The target is a fatty-acid--CoA ligase from Actinomycetes, or possibly one domain of it: MTQHSRILASDFSLPSDEGIVDVLSANNDSLAKLGAHHMVVYSGLHDPRRVFATLGLHDRGSIDKLLRNPAVMDWFDAAGVEEIPPLFAGEVVEKIDLVDEPTNHTGIIVAAIAPIDNVDVLLAKVRGSLRRFIAAGVRRVWIYRAFDDRNEVMILQELDTEEHAIAWVEQPDAAAEWMSGAGVGVYPPLFVGKLQRILELQLQA

The starting binder is a nanobody of 113 residues: EVQLVESGGGVVQPGGSLRLSCVASRIIPRLYGVAWYRQTPGNQRDWLATISSTGSTTYADSVKGRFTVSRDNAKNTVYLQMNSLRPEDTALYYCRDIVDGYWGQGTLVTVSS

In silico complex, binder last:
């Protein structure tokens, strides 16, 4: 399973493409002590310095601890990230598998964080659009709702190929029309990338 | 270093027009679709318009009919033509590569009498 039910997520850029996994691993003990149990790292299709990272968490209390503790800021500092990026913290409200082999993951993703008028309308629109998603090469969809903003969601999609992911995001007419019908008033910035690593966070003696 | 560069911002009266440009640095190997955003202080960047690599366009309702996005692939440039400008269009304007996520530094548009 590449994504957990409760996550802290961020989209940011690193100053260098050398040793990205090692750089992102370096300060994980502090995150583990605060209740993070794994990290999923995606990088941009053509720029490995572009990163989308998620922390999987046991419970909502762990998120509050992480956000009050400097450990997340220290982690970004250790990675060389100049400005604190926006953080999304939320829980899954919908998981949809569109393929028969749910354990076979491509690691190719499209992610968006967006304001939404009504989550139930969004979920109904997603469920009514499955043929469109399948035709585009979408294999899985996760939808998260932010803990502290009931009108903010993250939509994460796994694609079958990089070419289909590019084609999917390059059809802004179809995406904008779908988003308007689902109550999303904007076309949010997207992350398009591929899985680099899943890191299990364990306390070491 | 990879960059997109916006230009064409300035001061204009209400009802006026401006044309913004977004030029990809020569070290970007391929420019895919481009989206335009704007930002006022203390707010998130708002999406305005998108143009795909093949020329398909989409607009936010707030600018539809007033703004037009176009591209000139020979110049590796995307344009945002802004007509019938209003004081609420005052903002810092950014372009973004949709696929690879590069942002420009922004160009300021001020609409005031």

The site on the target combines a helical stretch (Ile166, Val169, Glu170, Pro172, Asp173, Ala176), two loops (Leu45 to Asp47 and Tyr187 to Leu190) and the strand residues Arg50 and Val192. The nanobody meets it with its three binding loops, CDR1 to CDR3, and part of its framework. Numbering runs sequentially along each chain and follows no antibody scheme. All structures and binding outcomes here come from computer prediction, not from laboratory measurement.

The starting design is the first baseline. What happens when Gly101Asp places a negative charge in its CDR3?

Result: The design is predicted to bind much more weakly. Binder Gly101 forms a backbone hydrogen bond with target Arg50, and with aspartate the model finds no reliable pose. Although the charge could complement arginine, this turn may need glycine's flexibility or small size.

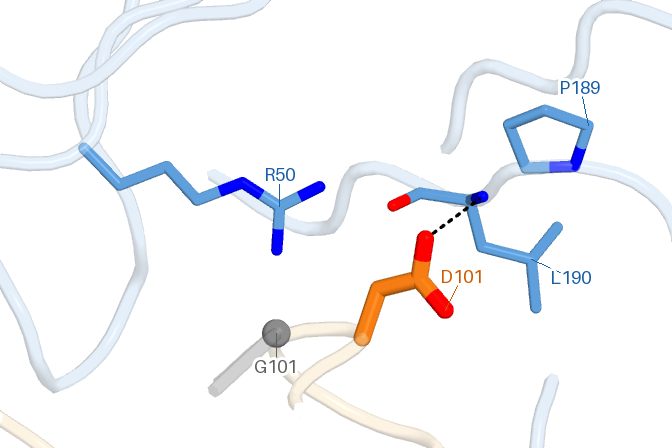
Gly101Asp near target Arg50, Pro189 and Leu190, with the old side chain gray, the new one orange and target residues blue. Each close-up shows one of several predicted models, with close polar atoms joined by dashes; the text goes by what most predictions agree on, which may be fewer bonds.

How does Tyr32Leu fare in CDR1?

Result: Computed binding drops sharply. Binder Tyr32 rests against target His46, Ile166 and Glu170, while the leucine design has no trustworthy placement. Leucine is hydrophobic but probably lacks the reach and flat face to span these residues.

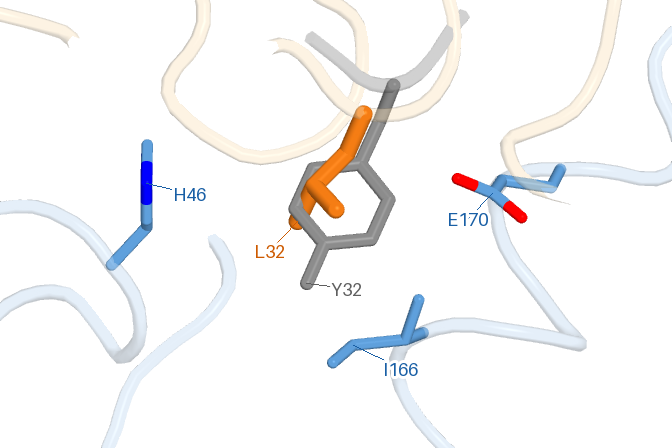
Tyr32Leu with target His46, Ile166 and Glu170.

What do two conservative CDR3 changes, Arg96Lys and Tyr102Phe, do together?

Result: The modelled interface deteriorates severely, leaving the pose uncertain. Binder Arg96, despite lying near the like-charged target Arg50, packs against target Pro189 and hydrogen-bonds to the Leu190 backbone. Binder Tyr102 only grazes target Asp47. Lysine may not reproduce arginine's bonding geometry, but the lost hydroxyl could also matter.

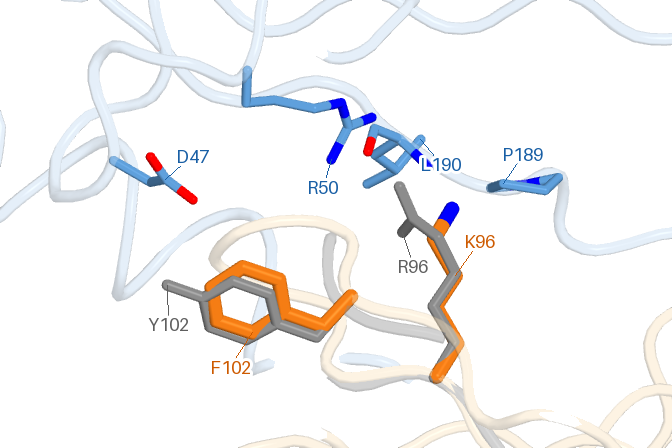
Arg96Lys and Tyr102Phe laid onto the baseline pose, near target Asp47, Arg50, Pro189 and Leu190.

What about a larger hydrophobic side chain in CDR3, through Val99Phe?

Result: The change is predicted to be very damaging. Binder Val99 nestles against target Ile166, and no convincing complex emerges with phenylalanine. The space plausibly fits a small branched group but not a ring.

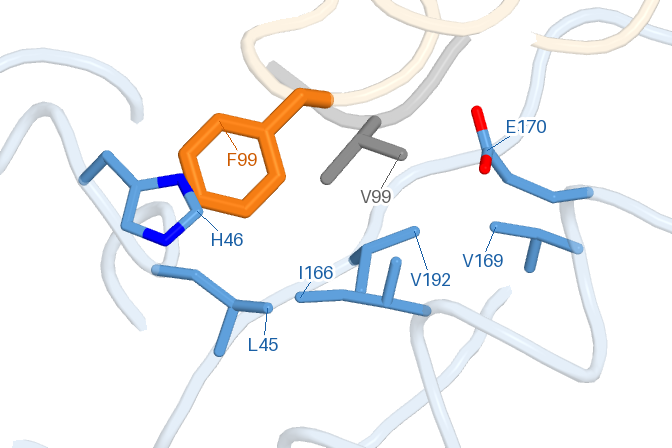
Val99Phe laid onto the baseline pose, among target Leu45, His46, Ile166, Val169, Glu170 and Val192.

How does CDR2 respond to Thr50Asn with Thr58Ser?

Result: The pair is predicted to be tolerated, with binding about level, and the baseline stays. Binder Asn50 touches target Pro172 and Tyr187 as threonine does. Binder Ser58 keeps contact with target Pro172 and Asp173 but loses a hydrogen bond to the Asp173 backbone, which therefore seems dispensable here.

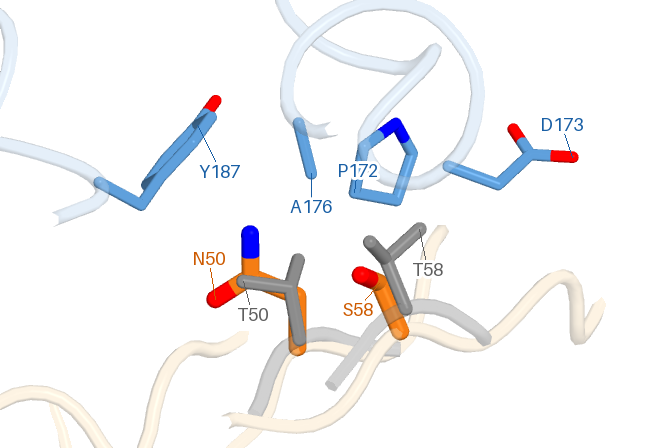
Thr58Ser and Thr50Asn with target Pro172, Asp173, Ala176 and Tyr187.

What follows from Tyr32Ile in CDR1 plus Val99Gly in CDR3?

Result: Computed binding falls steeply, with no dependable pose. Both original binder residues lean on target Ile166, so losing the ring and the valine side chain probably uncovers that hydrophobic spot. Either change could be responsible.

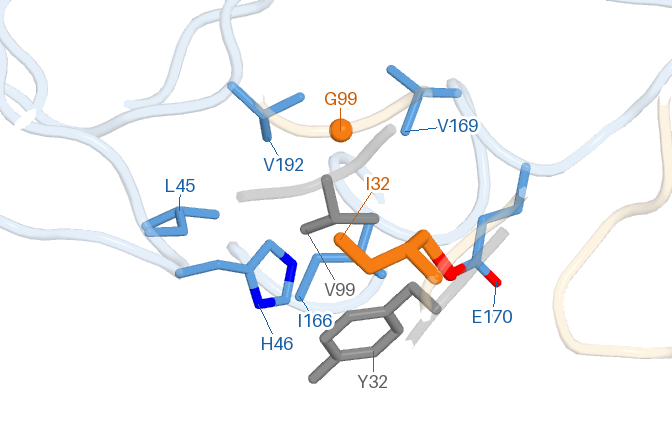
Tyr32Ile and Val99Gly near target Leu45, His46, Ile166, Val169, Glu170 and Val192.

What does Tyr102Met do in CDR3?

Result: This design is predicted to bind far more weakly and cannot be placed with confidence. The light touch of binder Tyr102 on target Asp47 does not explain such a loss. The tyrosine may help shape CDR3.

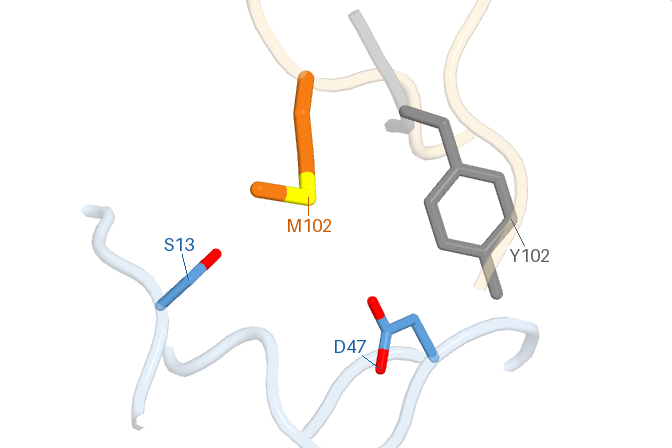
Tyr102Met with target Ser13 and Asp47.

What if Thr58Ser in CDR2 is paired with Asp100Asn in CDR3?

Result: The modelled interface deteriorates greatly, and no clear pose remains. Binder Asp100 packs against and hydrogen-bonds to target His46, while its backbone bonds to target Arg50. Since Ser58 is tolerated alongside Asn50, suspicion falls on the lost negative charge, though Asp100Asn is not tested alone.

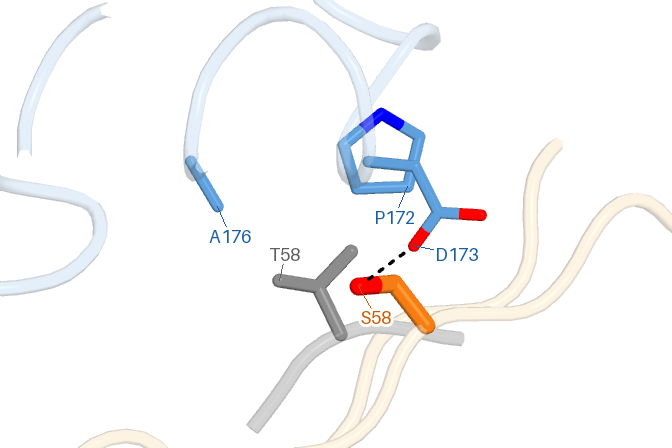
Thr58Ser with target Pro172, Asp173 and Ala176.

How do the CDR2 neighbours Thr57Ile and Thr58Ser fare together?

Result: The design is predicted to bind more tightly and becomes the baseline. Binder Ile57 brushes target Pro172 as well as Asp173, and Ser58 keeps its packing without the hydrogen bond. The unchanged binder Ser56 now contacts target Pro172 and hydrogen-bonds to Asp173. The loop may settle better against the helix, but neither change can take sole credit.

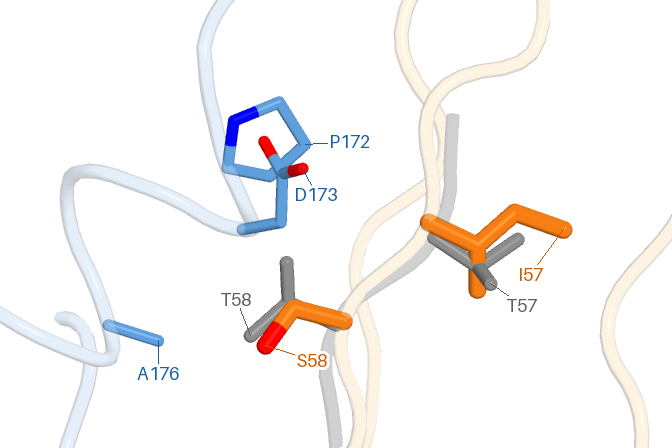
Thr58Ser and Thr57Ile with target Pro172, Asp173 and Ala176.

What comes of exchanging isomers in CDR3, with Ile98Leu?

Result: Computed binding goes down a long way. Binder Ile98 lies against target Glu170, whereas leucine yields no credible pose. Their sizes match, so isoleucine's branching near the backbone may matter for packing or loop shape.

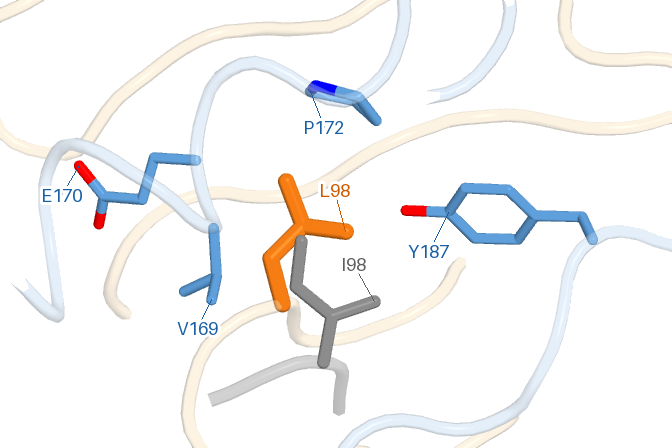
Ile98Leu with target Val169, Glu170, Pro172 and Tyr187.

What is the effect of Val34Ile in CDR1 with Val99Ile in CDR3?

Result: The pair is predicted to be highly damaging, and the placement becomes unreliable. Binder Val34 has no lasting target contact, while Val99 touches target Ile166. An extra carbon could crowd the nanobody's interior at 34 or the interface at 99.

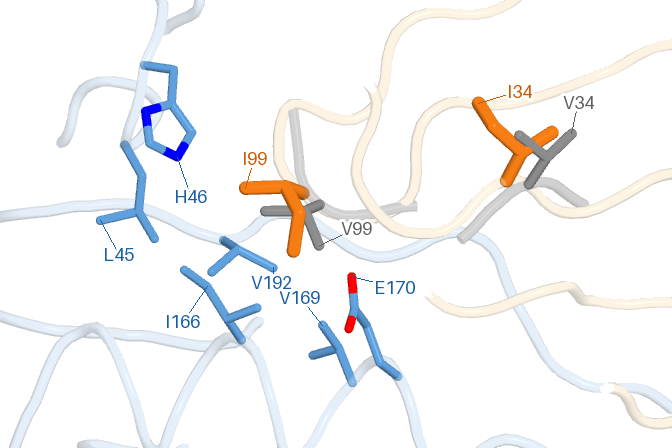
Val99Ile and Val34Ile near target Leu45, His46, Ile166, Val169, Glu170 and Val192.

What happens when Ser58Tyr brings a ring into CDR2?

Result: The design is predicted to bind much more weakly, without a well-defined pose. Binder Ser58 sits against target Pro172 and Asp173. Serine and threonine both fit there, suggesting that tyrosine is too bulky.

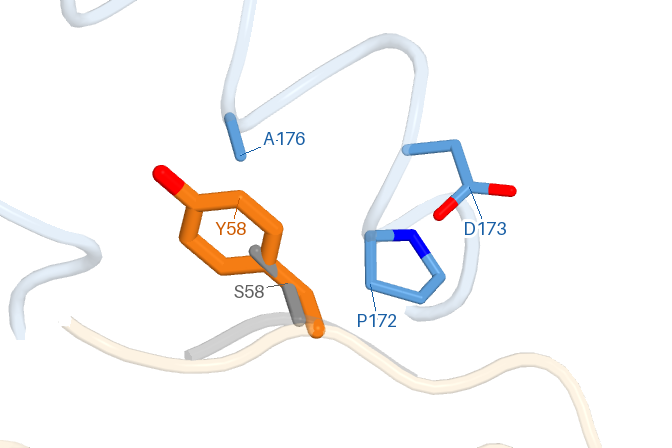
Ser58Tyr with target Pro172, Asp173 and Ala176.

What does Thr50Val, which swaps a hydroxyl for a methyl, do in CDR2?

Result: The modelled interface improves, and Val50 is carried forward. In the baseline, binder Thr50 packs only against target Pro172, while valine also engages target Tyr187. Polar threonine and asparagine are accommodated here, but a nonpolar group probably suits the two rings better.

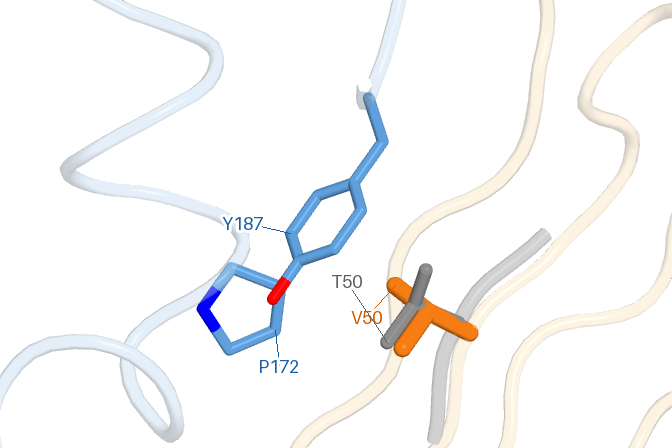
Thr50Val with target Pro172 and Tyr187.

How does Tyr102Glu play out in CDR3?

Result: Computed binding goes down heavily. Binder Tyr102 now packs against target Asp47, and glutamate puts a negative charge beside that acid. It gains a hydrogen bond to target Ser13, and binder Val99 reaches target His46, but these do not compensate. Repulsion may contribute, although the loss with neutral methionine suggests that tyrosine itself matters.

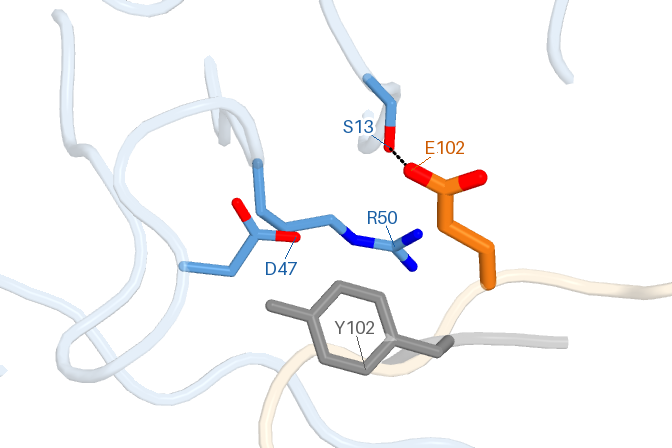
Tyr102Glu near target Ser13, Asp47 and Arg50, with the old binder laid onto the new pose.

What about Tyr32Thr in CDR1 combined with Asp100Tyr in CDR3?

Result: The modelled interface deteriorates drastically, with no pose to rely on. Binder Tyr32 and Asp100 both contact target His46, so this design probably disturbs it from two sides, removing a ring and an acidic partner. Their shares cannot be separated.

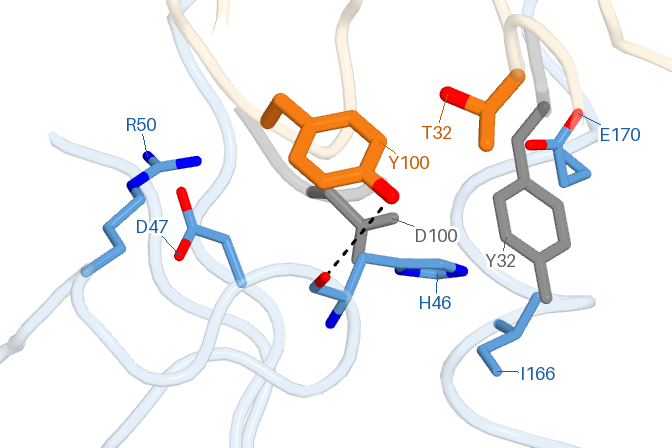
Asp100Tyr and Tyr32Thr with target His46, Asp47, Arg50, Ile166 and Glu170.

How does Tyr32Leu behave on the baseline with its revised CDR2?

Result: It is again predicted to be very damaging, leaving the complex ill-defined. Binder Tyr32 still links target His46 and Ile166, and the CDR2 gains apparently cannot replace that bridge.

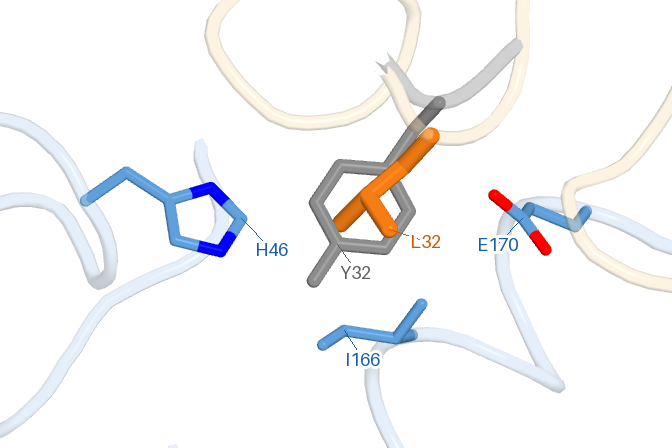
Tyr32Leu on the revised baseline, with target His46, Ile166 and Glu170.

What if Ile57Thr restores threonine in CDR2 while Ile98Phe enlarges a CDR3 side chain?

Result: The design is predicted to bind more weakly. Binder position 57 skims target Asp173 either way. Binder Phe98 trades contact with target Glu170 for Val169 and Tyr187, and binder Arg96 gains a salt bridge to target Asp11. The ring may shift CDR3 unfavourably, but the reversion could also contribute.

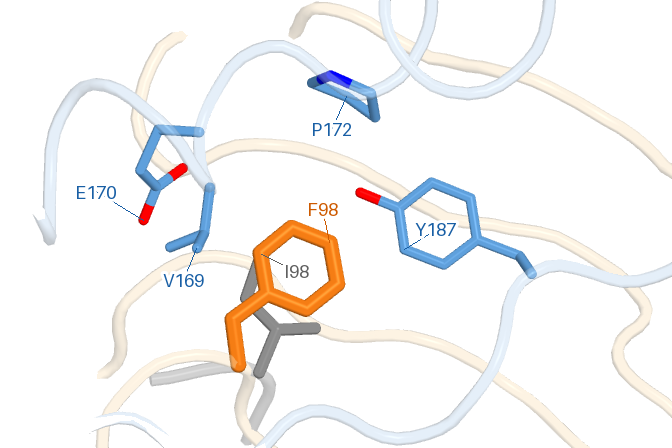
Ile98Phe with target Val169, Glu170, Pro172 and Tyr187.

What does Ser56Val do in CDR2?

Result: Computed binding goes up, and the change is kept. In this baseline binder Ser56 only grazes target Pro172, whereas valine packs against both Pro172 and Asp173. Its methyl groups likely cover the proline ring more fully.

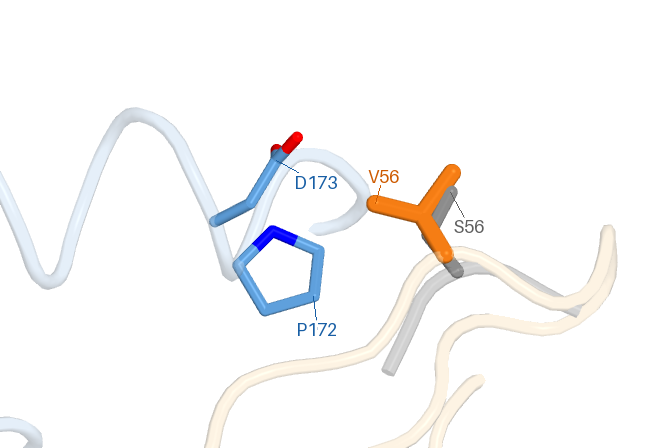
Ser56Val with target Pro172 and Asp173.

The best design overall carries Thr50Val, Ser56Val, Thr57Ile and Thr58Ser, all in CDR2. It has a confidently modelled interface and is predicted to bind far more tightly than the start.

Its sequence is: EVQLVESGGGVVQPGGSLRLSCVASRIIPRLYGVAWYRQTPGNQRDWLAVISSTGVISYADSVKGRFTVSRDNAKNTVYLQMNSLRPEDTALYYCRDIVDGYWGQGTLVTVSS

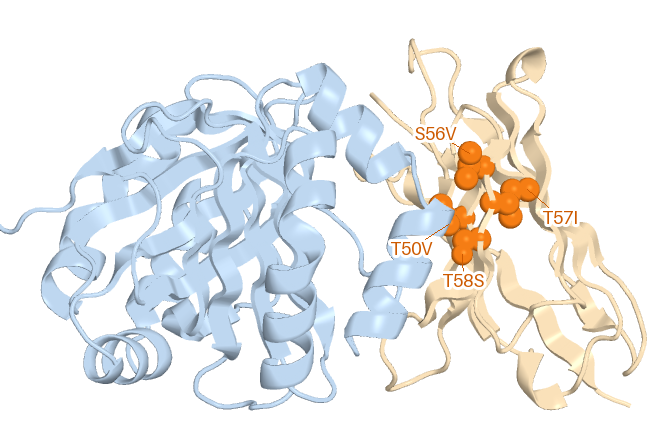
The whole final complex, with the target pale blue, the binder pale orange and side chains that differ from the start as orange spheres.

For this target, the predictions favor compact hydrophobic side chains around target Pro172, namely valine at binder positions 50 and 56. Ile57 with a small residue at 58 is favored as a pair.

The rest of the modelled interface is best preserved. Binder Tyr32 spans target His46, Ile166 and Glu170, and Val99 also covers Ile166. Binder Asp100 bonds to target His46 and Arg50, Arg96 reaches the target Leu190 backbone, and Tyr102 rests on target Asp47. The untested binder Gly33 and Ser53 hydrogen-bond to target Glu170, while framework Tyr37, Trp47 and Trp103 cover target Tyr187 and Pro189.

The predictions argue against leucine at binder positions 32 or 98, large rings at 58 or 99, aspartate in place of Gly101, and methionine or glutamate in place of Tyr102. Every design that alters CDR1 or CDR3 is predicted to bind more weakly, even when the changes look conservative.